# Designing a minibinder for SdhE, change by change

The target is the FAD assembly factor SdhE from Thalassospira: MTDTVSDLEMRRKKLLFRGSHRGTKENDILMGRFMDKHLATLTEEQLDTFEALINEVPDADFFKWATGKEEAPAQYDTDVLRMIRALSNA

The starting design is a 90-residue minibinder: SEAERDKKEAREKMKILIEILRKENGMSEEAAEKLQKKFEKLMKKDLSKKERKEIIKLIEKFIEKAKKKPTLDVAEEAYVALMEVFDALL

The two are predicted to dock like this:
Amino acid sequence: MTDTVSDLEMRRKKLLFRGSHRGTKENDILMGRFMDKHLATLTEEQLDTFEALINEVPDADFFKWATGKEEAPAQYDTDVLRMIRALSNA
Amino acid sequence: SEAERDKKEAREKMKILIEILRKENGMSEEAAEKLQKKFEKLMKKDLSKKERKEIIKLIEKFIEKAKKKPTLDVAEEAYVALMEVFDALL
Repeated sequence: MTDTVSDLEMRRKKLLFRGSHRGTKENDILMGRFMDKHLATLTEEQLDTFEALINEVPDADFFKWATGKEEAPAQYDTDVLRMIRALSNA
Repeated sequence: SEAERDKKEAREKMKILIEILRKENGMSEEAAEKLQKKFEKLMKKDLSKKERKEIIKLIEKFIEKAKKKPTLDVAEEAYVALMEVFDALL
């Protein structure tokens, strides 16, 4: 029996853990706020996007893009990043 | 009651586990806070004797594992496994 919902919930838990271990307090807080508000409702495609941000983007670049200090490259200029940026400005 | 004694034991051991995961395994404050909040929500439910004993046993397992391997990988494993069980029982 396939348990696709359970697999997705496990993926969300892993991403929550990884997202809260970014290495700077400001990024951990911002990621925490994003995950509290959105993580449970992200689509699988959005989870792919979020995972790429966590795995591929250094904290300094993430901070600049998420706070709007610099524009993100096209590959990371996604709805997920815009959701994170919205919480940075709130 | 037996339920209240079990819950007291679970809380004491969860406190020990969180302390180890934070101090020795590198778990972030954010992840620990989320884990603790879900645990406290679970402790407010009417849990069967079997469920209470399984929760205690799982916490004990991870106390032992975290002490043996003080790594972030074990902290992630503990976080995911505990959150899965807590969500299943909520």

The site is a mostly helical surface of SdhE, where the hydrophobic M10, L16 and F17 lie among the charged K13, K14, R18 and D36, with S20 and the loop residue H21 nearby. The binder meets it with helix 2, the loop before it, and helix 4.

All structures and effects described here are computed predictions for the interface, not measurements. Each mutant is compared with the reference, the best design so far, which at first is the starting design.

## What does A31->K/E84->R do?

Predicted affinity falls. In the reference, A31 on helix 2 rests against the target's F17, and E84 on helix 4 lies along its M10 and K13. The mutant cannot be placed reliably on SdhE, so any explanation is tentative: lysine may crowd F17, or arginine may repel K13.

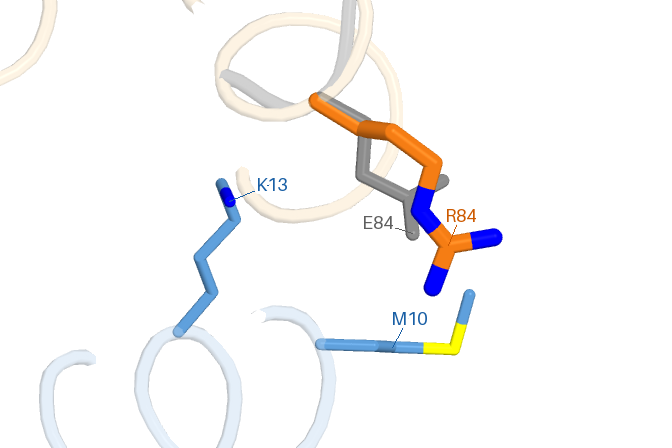
E84->R overlaid on the reference pose, with the old side chain gray, the new one orange and target residues M10 and K13 blue. Each close-up shows one of several predicted models, with close polar atoms joined by dashes; some don't hold up in repeat predictions, and the text doesn't count them.

## How does M27->N/Y79->E fare?

Computed binding goes down. The binder's loop residue M27 touches the target's F17, while Y79 on helix 4 covers the target's L16 and F17. The mutant's position is uncertain, but an amide and an acid are plausibly poorer covers for this hydrophobic patch.

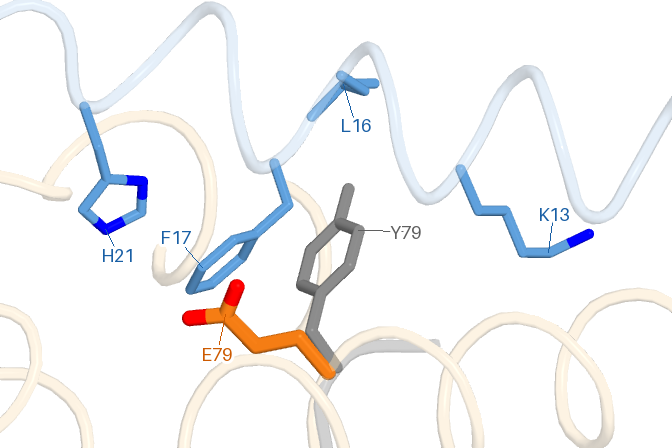
Y79->E overlaid on the reference pose, near target residues L16 and F17.

## What happens with S28->K/D87->Y?

The pair is expected to hurt. S28, in the binder's loop, hydrogen bonds to the target's S20 and H21, and D87 on helix 4 forms a salt bridge with its K13. No dependable binding mode emerges. Lysine probably cannot copy serine's short-range bonding, and tyrosine has no charge to offer K13.

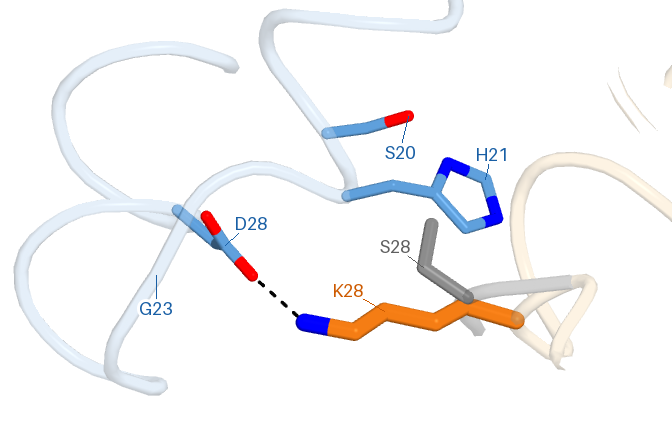
S28->K beside target residues S20, H21 and D28.

## Where does V80->E/M83->D lead?

The modelled interaction gets weaker. On helix 4, V80 lies against the target's K13 and K14, and M83 against K13. Acids might seem natural partners for lysines, yet the mutant finds no convincing placement. Much of a lysine is hydrocarbon, and these positions may meet that stem instead of the charged tip.

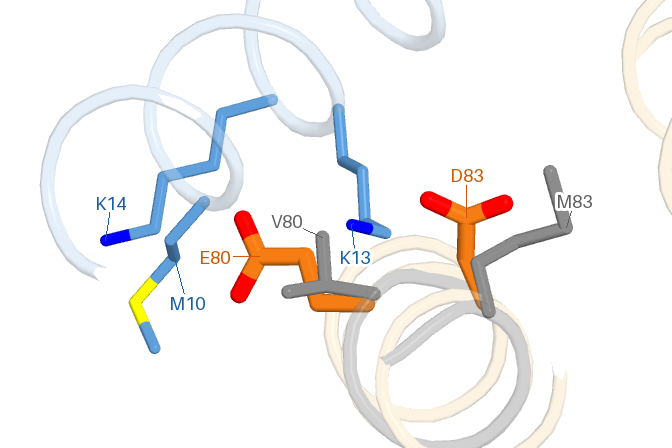
V80->E/M83->D overlaid on the reference pose, with target residues M10, K13 and K14.

## What is the effect of I20->A/L72->D?

The predicted effect is negative. I20 on helix 1 has no consistent contact with SdhE, whereas L72 on helix 4 touches the target's F17 and H21. With no trustworthy complex to inspect, the cause could be a charge beside F17, a looser binder fold from the smaller alanine, or both.

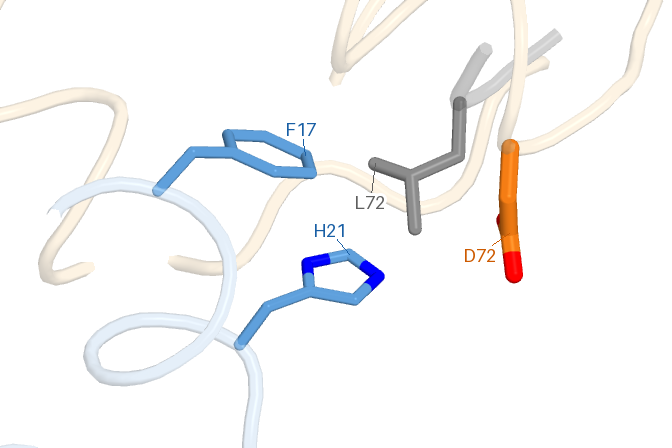
L72->D next to target residues F17 and H21.

## How about E76->W/E84->Y?

Predicted affinity drops. E76 on helix 4 leans on the target's F17 and pairs with its R18, while E84 touches the target's M10 and K13. The mutant's placement is unresolved. Trading acids for bulky rings may sacrifice attraction to this positively charged stretch.

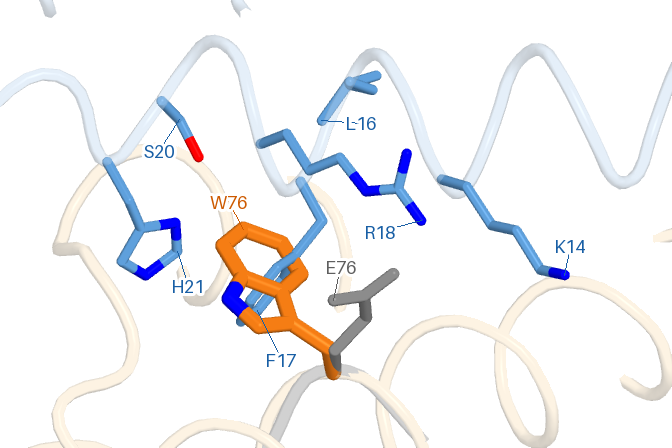
E76->W overlaid on the reference pose, among target residues K14, F17 and R18.

## What does E30->T/K34->F do?

Computed binding goes up, and this mutant becomes the reference. Both changes are on helix 2. K34 touched the target's L16 and formed a salt bridge with its D36. F34 gives up the bridge but spreads across SdhE's L16, G32, M35 and D36. T30 settles against the target's S20, which E30 only grazed, and the binder's S28 also nestles against that serine.

Glycine has no side chain, so G32 probably leaves room for a flat ring, though either change could account for the gain.

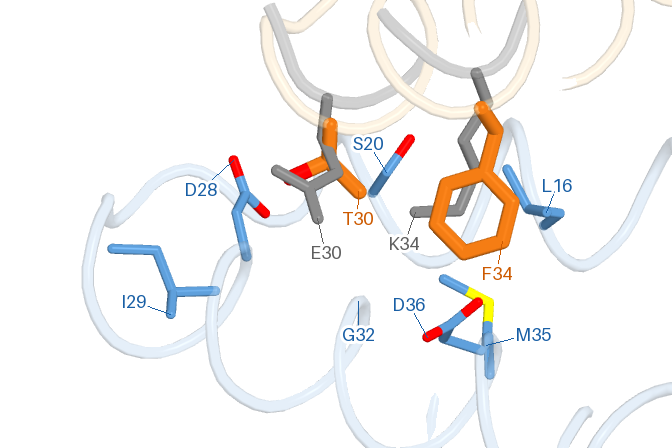
E30->T/K34->F with target residues L16, S20, G32, M35 and D36.

## How does F34->Y/Y79->I compare?

The modelled interaction gets much weaker, and the binder's position becomes unclear. Tyrosine adds a hydroxyl to the ring that lay over the target's G32 and M35, while isoleucine removes the ring that covered its K13, L16 and F17. A poorly accommodated hydroxyl and a shorter reach are both possible causes.

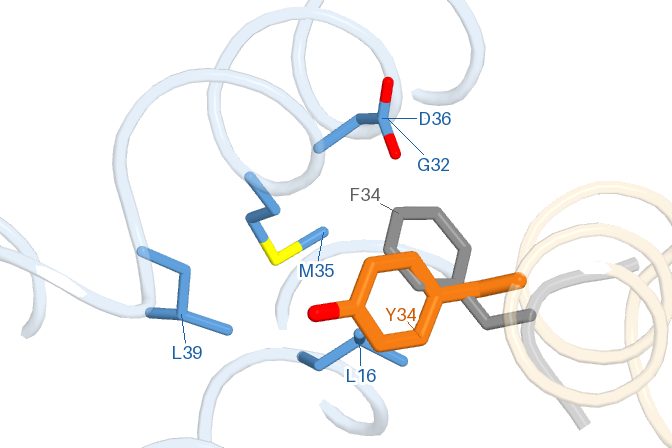
F34->Y near target residues L16, G32, M35 and D36.

## What comes of F34->M/M83->I?

Predicted affinity falls sharply. Both replacements are hydrophobic, yet no reliable complex results, which suggests that shape matters too. Flexible methionine may cover the target's L16 and G32 less well than a ring, and branched isoleucine may not follow the target's K13 as M83 does.

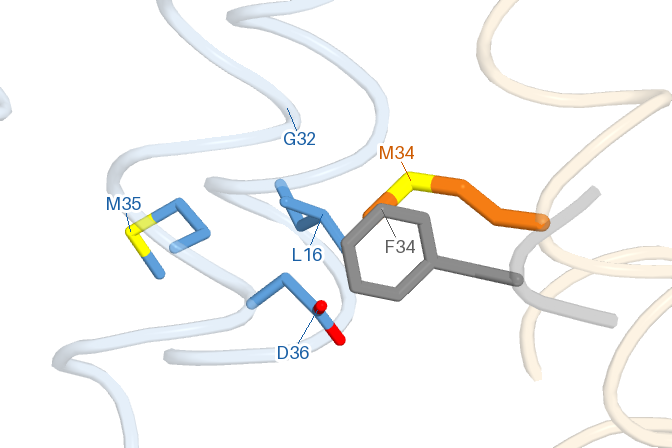
F34->M facing target residues L16, G32, M35 and D36.

## What happens with A31->N/F34->I?

Computed binding goes down a long way. The mutant's contacts are too uncertain to read. Asparagine puts a larger, polar group where alanine met the target's F17, and isoleucine may be too short to span the surface from the target's L16 to D36.

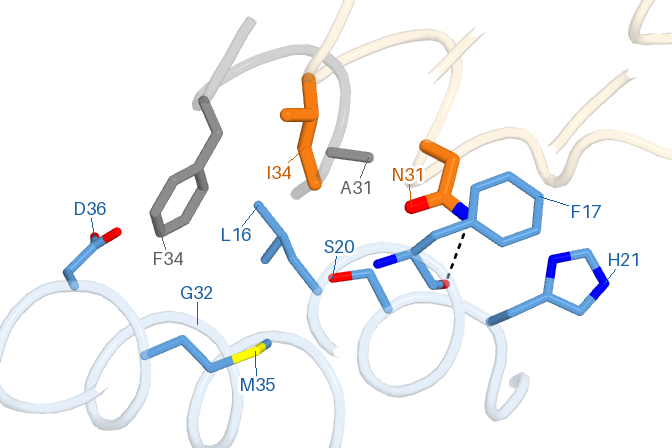
A31->N/F34->I with target residues L16, F17, G32 and D36.

## How does E76->Y/D87->V fare?

These changes are expected to hurt. Y76 still touches the target's F17 and V87 touches its K13, but the salt bridges that the acids made to SdhE's R18 and K13 are gone. Nearby, the binder's Y79 gains a hydrogen bond to the K13 backbone, while A75, Y79 and V80 lose contact with the target's F17, L16 and M10, respectively. Lost charge pairing and looser packing may both contribute.

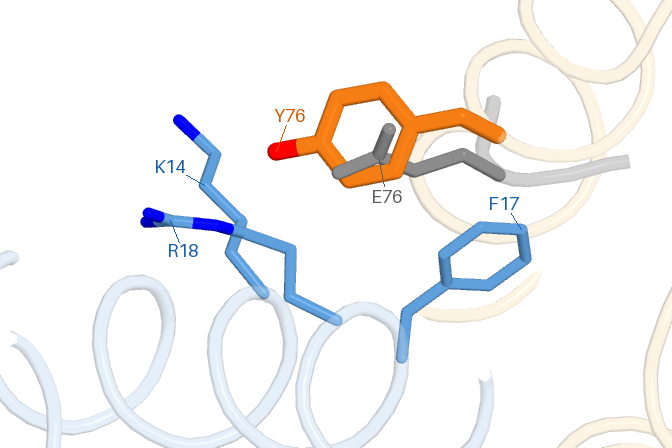
E76->Y beside target residues K14, F17 and R18.

## Where does S28->Y/E84->W lead?

The predicted effect is strongly negative. In the reference, S28 fits closely against the target's S20 and H21, and E84 has a salt bridge to its K13. The mutant has no well-defined place on SdhE. Large rings could disrupt either arrangement, by crowding the loop or removing the charge.

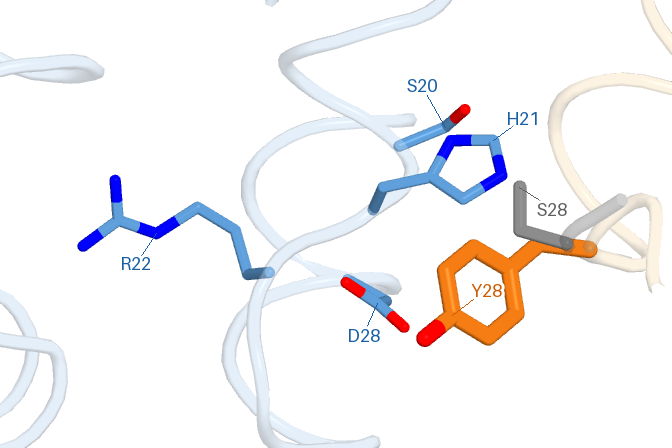
S28->Y among target residues S20, H21, R22 and D28.

## What is the effect of Y79->F/E84->N?

Predicted affinity rises sharply, making this the new reference. F79 keeps tyrosine's contacts with the target's L16 and F17, though not K13. N84 still touches the target's M10 and K13, without the salt bridge. Elsewhere, the binder's K37 pairs with the target's D36 and D87 presses against K13, while S28 loses part of its hold on the target's S20.

Shedding a hydroxyl beside a hydrophobic patch may spare the cost of pulling it out of water, but the two changes cannot be credited separately.

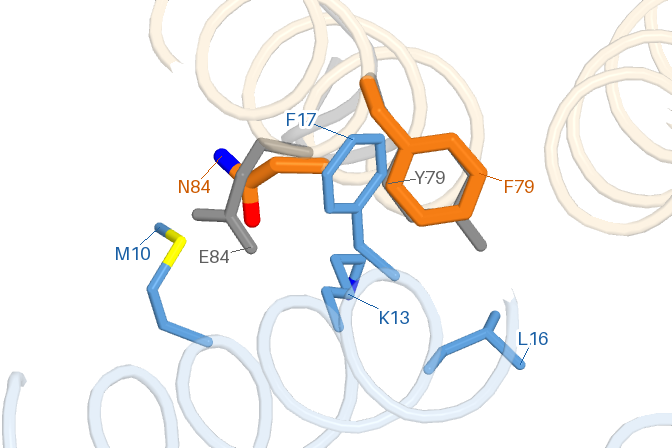
Y79->F/E84->N with target residues M10, K13, L16 and F17.

## How about F34->Y/F79->Y?

Computed binding goes down steeply, although each ring gains only a hydroxyl. Y34 retains the target's L16 and D36 but leaves its G32. Y79 keeps the same partners as F79, and the binder's D87 sits less closely against the target's K13. These modest shifts hardly explain so large an effect. One or both hydroxyls may be costly to bury.

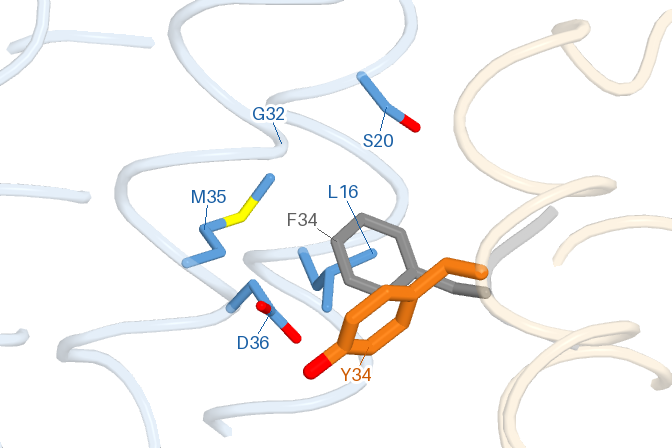
F34->Y alongside target residues L16, G32 and D36.

## What does F34->R/N84->I do?

Predicted affinity holds about level, and the reference stays. R34 keeps contact with the target's L16, hydrogen bonds to the backbone of its G32 and forms a salt bridge with its D36, which the binder's K37 releases. I84 touches the target's M10 but no longer K13, and the binder's T30 and V80 part from SdhE's S20 and M10, respectively.

Arginine's polar bonds may stand in for the ring's packing, or the two changes may offset each other.

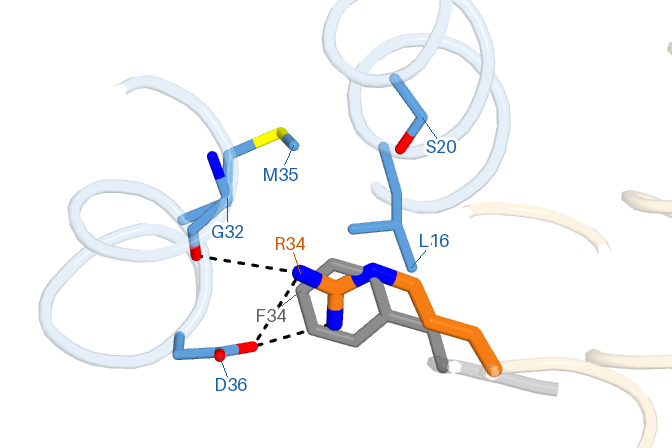
F34->R with target residues L16, G32 and D36.

## What comes of T30->K/F79->W?

The modelled interaction becomes far weaker. Both longer side chains keep their old partners and reach further, K30 to the target's G32 and W79 to its K13. The binder's S28 and N84 even gain hydrogen bonds. However, F34, K37 and A75 lose the target's G32, D36 and F17, respectively, so the added bulk may displace neighbors that already fit well.

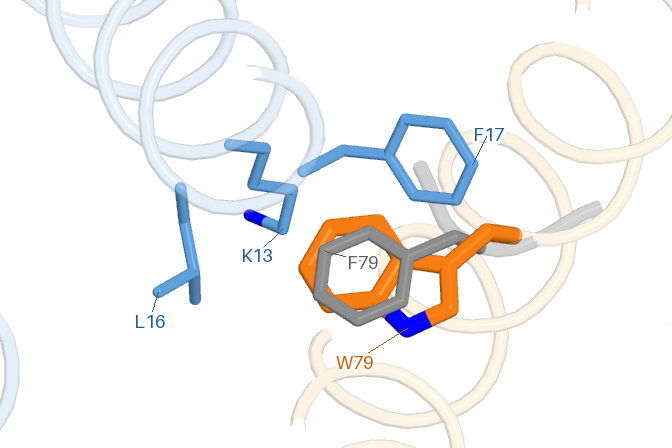
F79->W near target residues K13, L16 and F17.

## How does M27->V/N84->L compare?

The pair is expected to help, and both changes pass into the reference. V27 touches the target's F17, as methionine did. L84 keeps asparagine's contacts with the target's M10 and K13 and extends to its E9. The binder's F34 regains the target's M35, although V80 leaves M10 and D87 sits less closely against K13.

Leucine plausibly suits M10 and the hydrocarbon stems of its charged neighbors, but valine may contribute too.

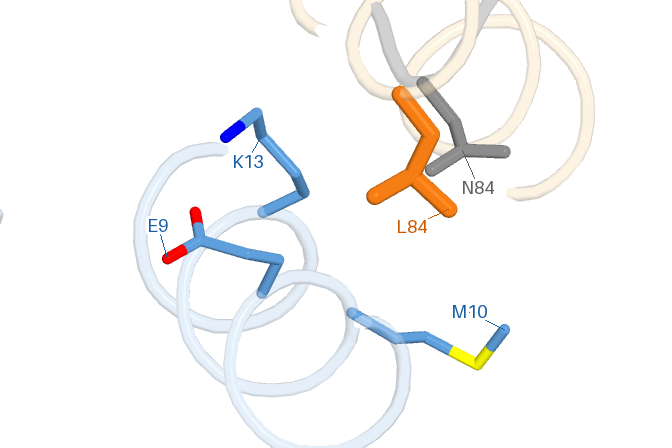
N84->L beside target residues E9, M10 and K13.

## What happens with F79->D/L84->F?

Predicted affinity falls. D79 still touches the target's F17 but misses its L16, and F84 keeps the target's M10 and K13 but misses its E9. The binder's L72 and V80 pick up contacts, while F34 and A75 lose the target's M35 and F17, respectively. A short acid on the hydrophobic patch is a likely cause, though the ring at 84 may also fit less well.

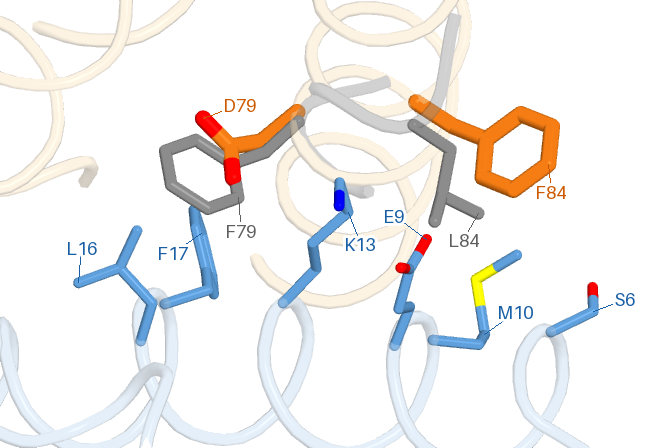
F79->D/L84->F with target residues E9, M10, K13, L16 and F17.

## Where does T30->V/A31->L lead?

Computed binding goes down substantially. Where alanine touched only the target's F17, L31 also reaches its S20, H21 and M35. V30 meets the target's D28 and I29 instead of S20. Meanwhile, the binder's S28 no longer rests against H21, and F34 loses the target's L16 and G32. The larger leucine may wedge helix 2 out of position.

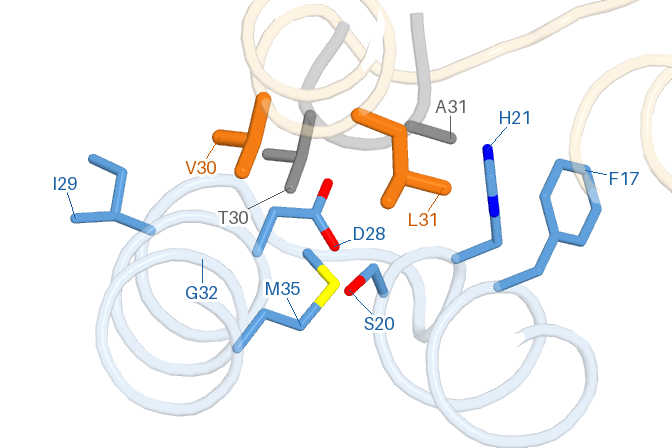
T30->V/A31->L among target residues F17, S20, H21, D28, I29 and M35.

## What SdhE wants from a binder

The best design overall carries M27->V/E30->T/K34->F/Y79->F/E84->L. Its predicted binding is far stronger than that of the start, and its interface is modelled with confidence.

Its sequence is: SEAERDKKEAREKMKILIEILRKENGVSETAAEFLQKKFEKLMKKDLSKKERKEIIKLIEKFIEKAKKKPTLDVAEEAFVALMLVFDALL

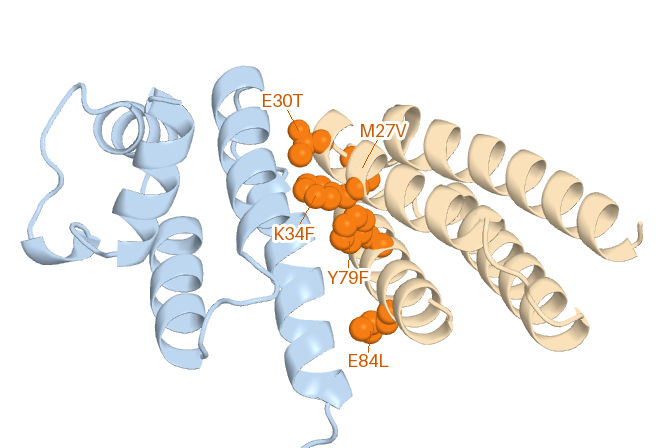
The final complex, with SdhE pale blue, the binder pale orange and the side chains that differ from the start as orange spheres.

The predictions favor a closely fitted, largely hydrophobic cover for the target's L16 and F17. The binder's F79 spans both, while V27, A31, L72 and A75 surround F17. F34 extends the cover from L16 across the target's G32 and M35, with arginine a possible alternative there. Along helix 4, the best design sets the aliphatic V80, M83 and L84 against the ridge formed by SdhE's E9, M10, K13 and K14.

Around this core, the predictions favor small polar residues at binder positions 28 and 30, facing the target's S20 and H21 region. They also favor keeping the binder's acids E76 and D87. In the final model, D87 pairs with the target's K13, and the binder's K37 with the target's D36.

Because the changes came in pairs, warnings about single positions remain inferences. Still, the predictions argue against acids at binder positions 72, 79, 80 and 83, larger residues at 28 and 31, and aromatic rings at 84. At 34 and 79 they prefer phenylalanine to tyrosine. Across the site, they favor side chains that fit without costing their neighbors contact with the target.